# A helical minibinder against a Methyloligella DUF1491 protein

The surface this binder covers is built around a helix near the target's N-terminus, where leucine and tryptophan side chains lie among arginines, with loops on its flanks. The target is a DUF1491 domain-containing protein from Methyloligella, and the binder is a helical protein of 92 residues.

Target sequence: MTRLKSELWVRAYMWRLEGEGVPTVIVRRGNTEAGAIYILINRLDRTVRLFGPAPAGLAEAAGERSFVALFEGRFVPEIDANERLMREAEFDPDLWVVEAEDRAGRHFLEDWLADDAGF

Starting binder: SLKEEVLEYAEKLIKELREAIKSNSPKVIRKARRSLQEFVDAFVEFIEKSGEYDDEMEDILLEILDLSYDMGDPEVAKKIFDFLLKIAKRLQ

Modelled complex:
Amino acid sequence: MTRLKSELWVRAYMWRLEGEGVPTVIVRRGNTEAGAIYILINRLDRTVRLFGPAPAGLAEAAGERSFVALFEGRFVPEIDANERLMREAEFDPDLWVVEAEDRAGRHFLEDWLADDAGF
Amino acid sequence: SLKEEVLEYAEKLIKELREAIKSNSPKVIRKARRSLQEFVDAFVEFIEKSGEYDDEMEDILLEILDLSYDMGDPEVAKKIFDFLLKIAKRLQ
């Protein structure tokens, strides 16, 4: 279960996006080995998309480190995404939050998605 | 073992590339970037063919990402990120 450490995934993701001209930042650093990973895609219009780990049933089919888009894949006000993340962190203090900024809303998670809402 | 030889080579190469960065020579750094790209290709191929992936090999990937960042070579990060998907799908 821990073959793919969270820190490796996060650092590879961030540098991969930087190479496409998409700045990233670690908003919250989680557990290096197994911390759940949440991704915010900020369009710089005060809305964001929020991706998080696929629920257990979907993860079994889609593989390790698969993602789903929360809020049905919509861009939502930043405050709504932040409130959801605060609730998630109450349950799981080991989670990571990484934010990417891109006016086109690119997330580069297509191969990692467990359902259609995140496309 | 072949794994031990690959790890020893990786550690030696990483040391050499870190020294190359310190040179501040554009020619030396361009050669180092090429060497890093070639090593990443060989290293991920070794993992794929051998089926071996453990903490030591993961630490090597993290070192490669550090070098990629220090050299300003995001193509290496793309190769690693794409390769992580293969690791994730084989952990059934």
């Amino acid at each position: 279960m821990t073959r793919l450490k969270s820190e490796l995934w996060v650092r590879a993701y961030m540098w991969r996006l930087e190479g496409e001209g998409v700045p990233t930042v670690i908003v919250r650093r989680g557990n290096t080995e197994a911390g759940a990973i949440y991704i915010l895609i900020n369009r710089l219009d005060r809305t964001v998309r929020l991706f998080g780990p696929a629920p257990a049933g979907l993860a079994e089919a889609a593989g390790e480190r698969s993602f789903v888009a929360l809020f049905e894949g919509r861009f939502v006000p930043e405050i709504d995404a932040n409130e959801r993340l605060m609730r998630e962190a109450e349950f799981d203090p080991d989670l990571w939050v990484v934010e990417a900024e891109d006016r086109a809303g690119r997330h580069f998670l297509e191969d990692w998605l467990a359902d259609d809402a995140g496309f | 073992s072949l794994k031990e030889e690959v790890l020893e080579y990786a550690e030696k190469l990483i040391k050499e590339l870190r020294e190359a960065i310190k040179s501040n020579s554009p020619k030396v750094i361009r050669k180092a970037r090429r060497s890093l790209q070639e090593f990443v290709d060989a290293f991920v191929e070794f993992i794929e063919k051998s089926g071996e992936y453990d903490d030591e090999m993961e630490d090597i990937l993290l070192e490669i990402l550090d070098l990629s960042y220090d050299m300003g070579d995001p193509e290496v990060a793309k190769k690693i990120f794409d390769f992580l998907l293969k690791i994730a799908k084989r952990l059934q």

The binder's helix 3 runs past the target's K5, L8, R11, A12 and W15, while helix 4 stretches from the target's W15 and G19 to W112 and E64. All structures here, and every gain or loss in binding, are computational estimates rather than measurements. Mutations are always in the binder, and each design is compared with the baseline, the best design up to that point.

## Across the target's helix

With L62Y and D73F, the first design is expected to be a much weaker binder than the start. The binder's L62 rests against the target's L8 and R11, while D73, in the loop before helix 4, only grazes the target's W15. The model cannot place the mutant reliably, so there are no new contacts to inspect. A ring may be too bulky at 62, though either mutation could be responsible.

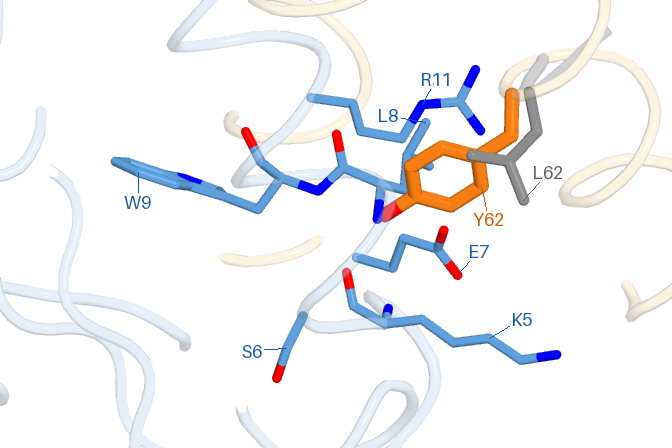
L62Y laid onto the earlier design's pose near the target's L8 and R11, with the old side chain gray, the new one orange and target residues blue. In every panel, a dashed line is a polar contact in that particular model; the text goes by what most predictions agree on, which may be fewer bonds.

Combining F81H with L91R also gives a far weaker predicted binder. The binder's F81 lies among the target's W9, A12, Y13, R16 and W112, and L91 meets the target's R3 and E64. Histidine keeps a ring but is smaller and more polar, and arginine brings positive charge toward R3. Either could hurt, and no dependable binding mode emerges to tell them apart.

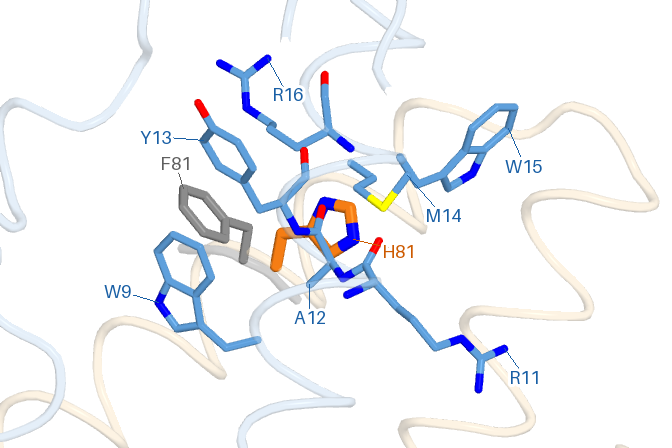
F81H laid onto the earlier design's pose, beside the target's W9, A12, Y13 and R16.

F81L together with A88N is expected to weaken binding sharply. Leucine keeps position 81 hydrophobic but lacks the broad, flat face that phenylalanine offers the target's aromatic residues. Asparagine adds a polar group where the binder's A88 touches the target's E64 and W112. The binder's placement becomes uncertain, leaving each mutation's share unknown.

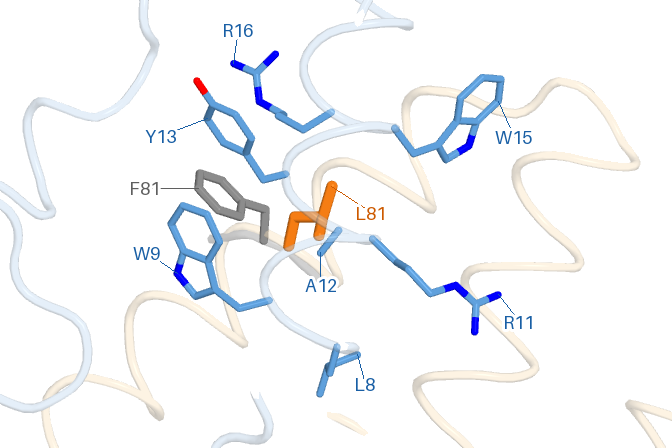
F81L laid onto the earlier design's pose, with the target's W9, A12, Y13 and R16 around it.

A design carrying L84K and L91M should be a much weaker binder, by the prediction. The binder's L84 sits against the target's L4, L8, W9 and W112, a greasy patch where a lysine would probably lose water without finding a partner for its charge. Methionine at 91 looks the milder change, but that is chemical inference, as no convincing complex is obtained.

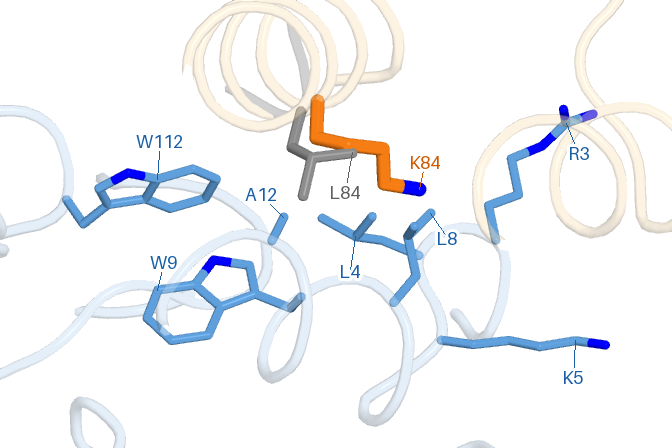
L84K laid onto the earlier design's pose, near the target's L4, L8, W9 and W112.

## Beside the target's W112

For D55E with L85Y, the expectation is a far weaker binder. The binder's L85 contacts the target's D111 and W112; tyrosine keeps W112, reaches R16 and hydrogen bonds to D111. At 55, the longer glutamate makes fuller contact with the target's K5 but comes near the like-charged E33. The binder's A88 also loses the target's E64. Repulsion or crowding may outweigh the new hydrogen bond, though the contacts hardly account for so large a drop.

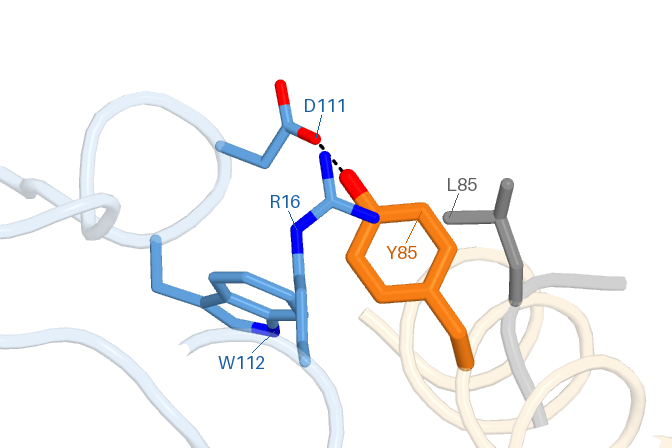
L85Y with the target's R16, D111 and W112, the old binder laid onto the new pose.

Pairing A77G with L84Y leaves a design expected to bind much more weakly. Glycine removes the methyl group that the binder's A77 sets against the target's W15. Tyrosine puts a larger, hydroxyl-tipped ring where L84 meets the target's leucines and tryptophans, and may not fit there. The predicted arrangement is too uncertain to confirm this.

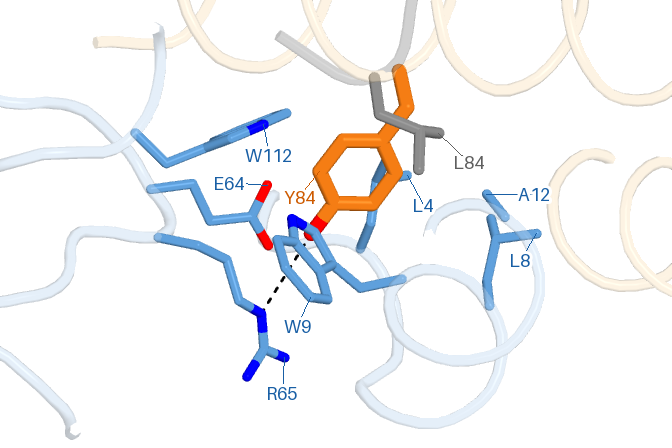
L84Y among the target's L4, L8, W9 and W112.

## Helix 4 and its neighbors

A77N plus F81A makes for a weaker binder in the calculation. Neither new side chain stays in touch with the target, and the binder slides. Its S68 and Y69 leave the target's W15 and its L65 leaves A12, while its L36, Q37 and V40 move onto those same target residues. Removing the phenylalanine may take away an anchor, although the asparagine could contribute.

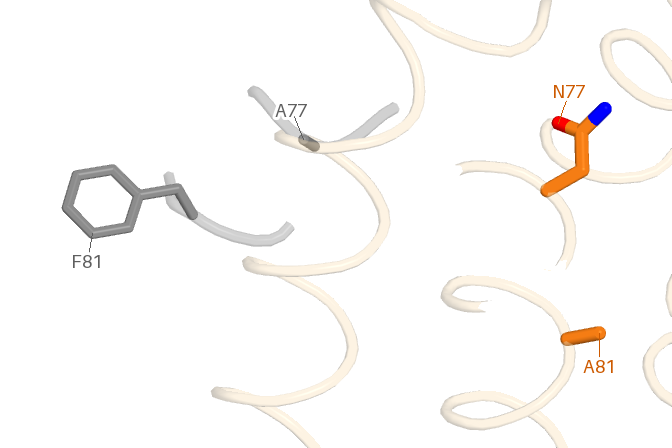
F81A and A77N, with the old binder laid onto the new pose and no target residue close enough to draw.

When L84E accompanies A88I, the design is expected to be a considerably weaker binder. Glutamate brings a negative charge to the hydrophobic patch formed by the target's L4, L8, W9 and W112, and isoleucine adds branched bulk beside its E64 and W112. Both are plausible liabilities, and the model settles on no trustworthy docking.

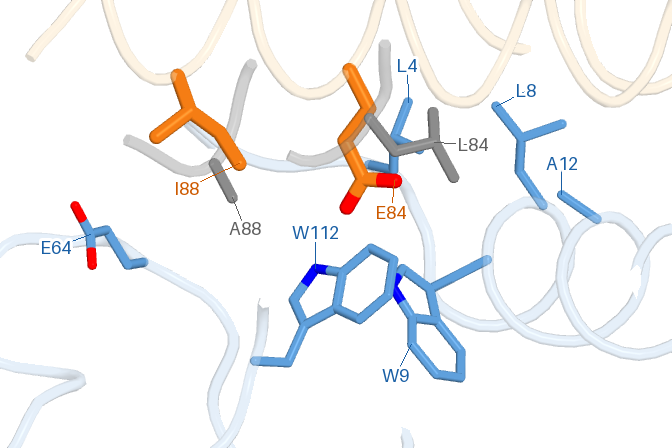
L84E and A88I near the target's L4, L8, W9, E64 and W112.

The mutations A77L and K78P yield a far weaker predicted binder. In the baseline, the binder's A77 touches the target's W15 and K78 lies along R16, despite their shared charge. The mutant docks in another way, with neither position consistently engaged. Proline lacks a backbone hydrogen bond donor and may distort helix 4, though the leucine's effect cannot be separated out.

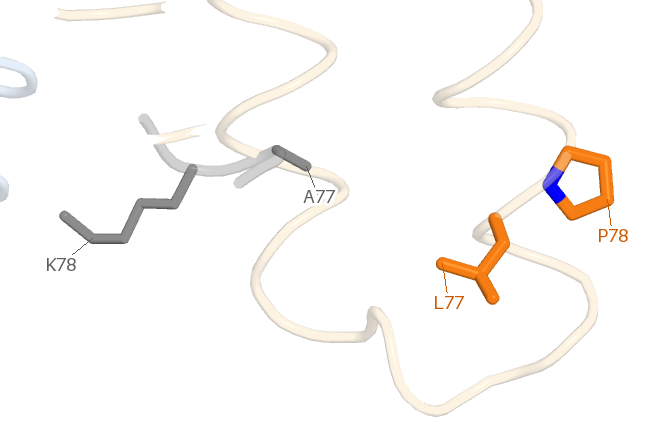
A77L and K78P, with the old binder laid onto the new pose and no target residue near enough to appear.

A77G with F81L is likewise expected to be a much weaker binder. Both positions disengage and the binder moves, much as it does with A77N and F81A. Its L65, S68 and Y69 give up contacts with the target's A12 and W15, while its L36 and Q37 arrive at W15 and its I47 at the target's L4. This suggests that hydrophobicity alone is not enough at 81.

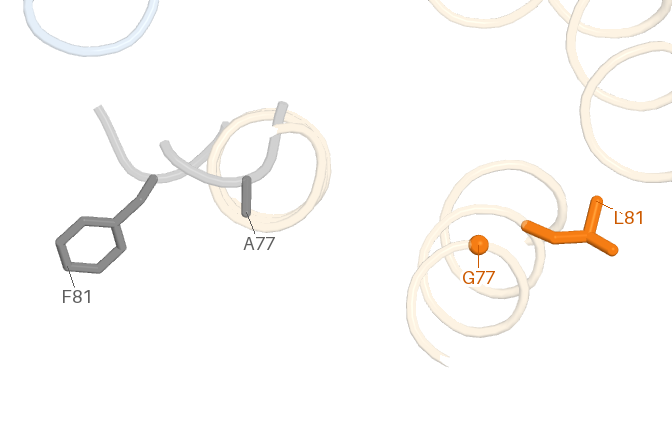
F81L and A77G, the old binder laid onto the new pose, with no target residue within drawing range.

Introducing S68I and F81S lowers the predicted binding strength. The binder's S68 hydrogen bonds to the target's W15, whereas isoleucine offers only nonpolar contact, and serine at 81 no longer holds the target. The binder again repositions, with its L36 and Q37 replacing Y69 and P74 at W15. A similar slide with different partner mutations points to the missing phenylalanine as the likely common cause.

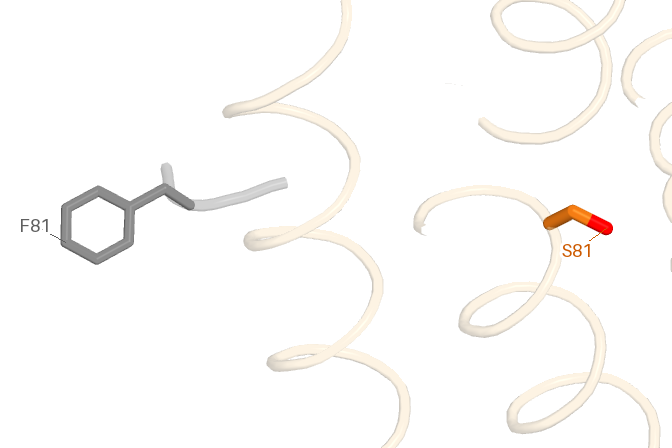
F81S, with the old binder laid onto the new pose and no target residue close enough to show.

L62Y and L84W together are expected to make a far weaker binder. Both mutations replace a leucine touching the target's L8 with a large aromatic residue, and the complex can no longer be modelled with confidence. Position 84 has now fared poorly with either charge and with larger rings, which suggests a need for a medium-sized hydrophobe, although it never changes alone.

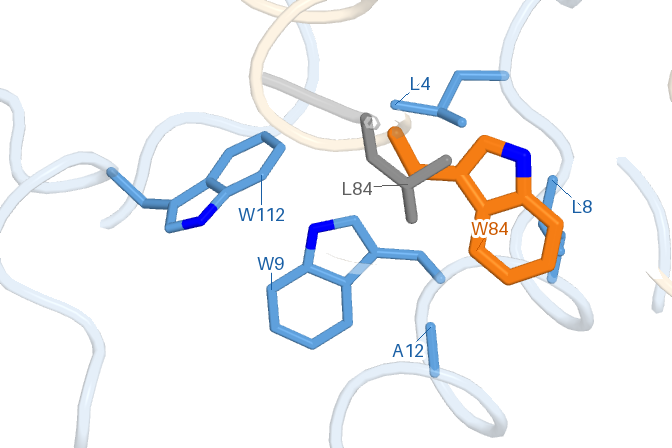
L84W laid onto the earlier design's pose, near the target's L4, L8, W9 and W112.

## The target's N-terminus and flanking loops

With E58Q and A88N, the design is expected to be a stronger binder. Like the glutamate, the binder's Q58 touches the target's K5 and L8 and hydrogen bonds to the K5 backbone, but it also bonds to the backbone of R3. N88 keeps the target's W112 and trades E64 for R65, hydrogen bonding to its backbone. Elsewhere, the binder's D55 settles against the target's K5, and its L84 loses W9.

Amides can both donate and accept hydrogen bonds, which probably suits these stretches of exposed backbone, though neither mutation can take sole credit. The result also makes F81L the likelier cause of the earlier drop with A88N. Both mutations enter the baseline.

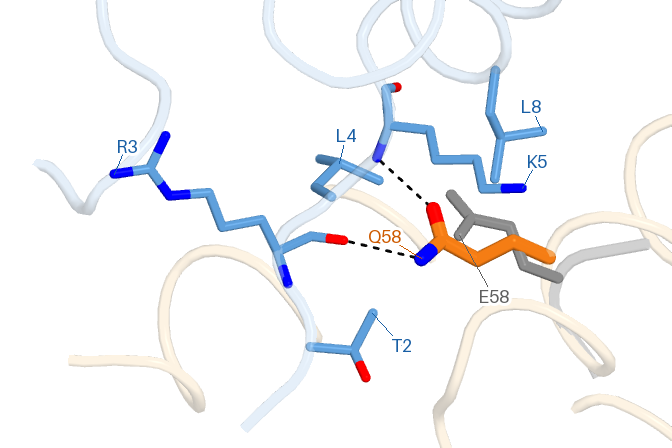
E58Q beside the target's R3, K5 and L8.

Adding A77G and L85A to that baseline gives a stronger predicted binder again. Glycine only brushes the target's W15, and alanine keeps the target's W112 while giving up D111. The gains appear elsewhere: the binder's Y53 leans on the target's T2, and its Q92 hydrogen bonds to the backbone of the target's E60, although its D82 now sits near the like-charged D111.

Smaller side chains may let helix 4 seat differently, which would fit the poor showing of tyrosine at 85, but the two effects are not separated. Since glycine is tolerated here, the earlier losses with A77G probably owe more to L84Y and F81L. Both mutations are kept, so the baseline now carries E58Q, A77G, L85A and A88N.

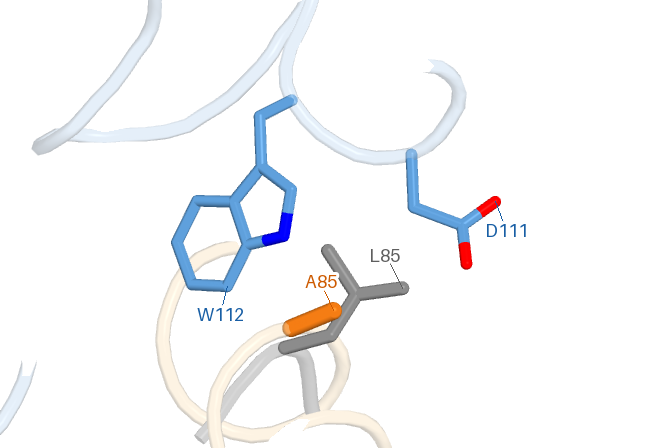
L85A next to the target's D111 and W112.

Q58R with L65F is expected to produce a much weaker binder than this baseline. Arginine gives up the glutamine's hydrogen bonds to the target's R3 and K5 backbone and touches only T2. Phenylalanine at 65 keeps the target's R11 and A12 and spreads onto L8 and W15. Nearby contacts rearrange, with the binder's Y53 losing a backbone hydrogen bond to the target's T2 and its D55 moving from K5 to T2. The ring's wider reach evidently does not compensate, and may itself displace helix 3.

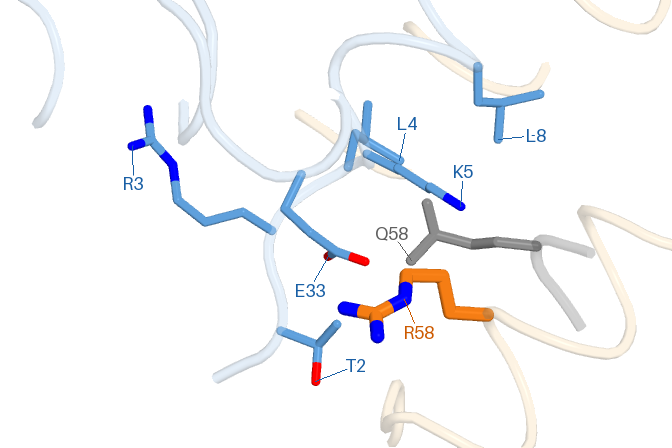
Q58R near the target's T2, R3, K5 and L8.

## Along the target's R11, W15 and R16

The pair L62F and G72N should give a far weaker binder, according to the model. In the baseline, the binder's L62 fits against the target's E7, L8 and R11, while G72 just skims W15. No reliable complex is found. Phenylalanine faring like tyrosine suggests that ring bulk is the trouble at 62, though replacing a loop glycine could also strain the turn.

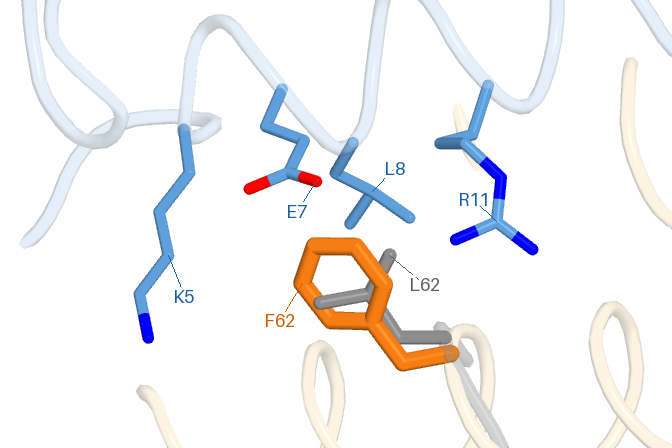
L62F with the target's K5, E7, L8 and R11.

D66N combined with K78E is expected to be a weaker binder. The binder's D66 forms a salt bridge with the target's R11, which the neutral asparagine scarcely reaches. Glutamate at 78 might seem a natural partner for the target's R16, but it only lies against it, as lysine does, without a salt bridge. An ion pair is thus lost with no replacement, a likely reason for the decline, and the binder's Q92 also loses its hydrogen bond to the target's E60.

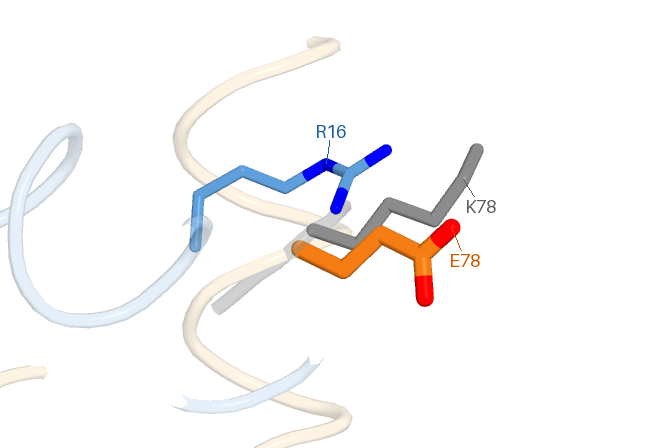
K78E beside the target's R16.

For D73I and F81V, predicted binding falls steeply. Isoleucine at 73 makes no lasting contact. Valine at 81 touches the target's A12, W15 and R16 but misses W9, Y13 and W112, presumably because it is too short. The binder's L65 and K78 move onto the target's W15 as S68 and Y69 lose their interactions with it, and its P74 leaves the target's G19.

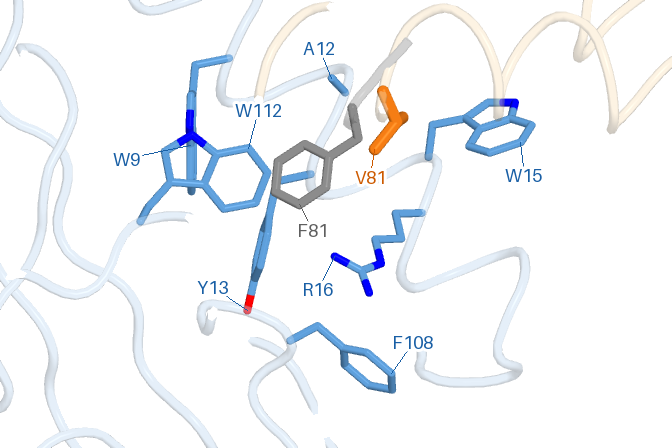
F81V among the target's W9, A12, Y13, W15, R16 and W112.

A design with D73F and P74L is expected to be a weaker binder. The binder's F73 gains a backbone hydrogen bond to the target's W15, and L74 touches the target's W15 and G19 just as proline does. At the far end of helix 4, however, N88 loses the target's G63 and Q92 loses its bond to E60. Proline is well suited to starting a helix, so replacing it may alter how the whole helix sits, but the local contacts do not explain the loss.

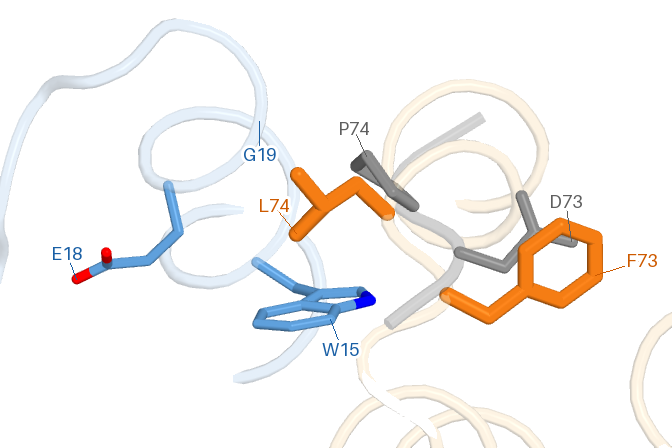
P74L and D73F near the target's W15, E18 and G19.

## The resulting complex

The best design overall carries E58Q, A77G, L85A and A88N. It is expected to be a stronger binder than the start, and its interface is modelled with confidence.

Final binder: SLKEEVLEYAEKLIKELREAIKSNSPKVIRKARRSLQEFVDAFVEFIEKSGEYDDEMQDILLEILDLSYDMGDPEVGKKIFDFLAKINKRLQ

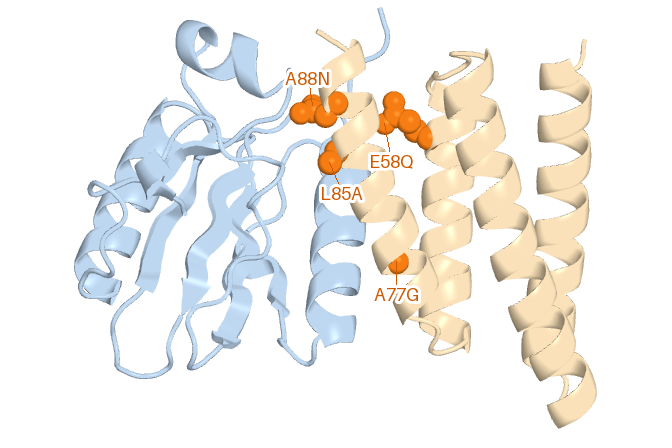
The whole final complex, with the target pale blue, the binder pale orange and the side chains that differ from the start as orange spheres.

## What this target wants

The predictions favor a hydrophobic center with closely matched shapes. On the binder, that means phenylalanine at 81 against the target's W9, A12, Y13, R16 and W112, leucine at 84 against L4, L8 and W112, and leucines at 62 and 65 along the target's helix. Mutations always come in pairs, so the case is firmest at 81, 84 and 62, where several different replacements all accompany weaker predicted binding.

Around that center, the predictions favor binder amides at 58 and 88 that bond to the target's backbone, aspartate at 66 for the target's R11, and S68, Y69 and P74 around the target's W15. Small residues do well together at 77 and 85. They disfavor smaller or polar replacements at 81, charges or large rings at 84, and rings at 62. On thinner evidence, they also argue against arginine at 58, proline at 78 and bulky hydrophobes at 73.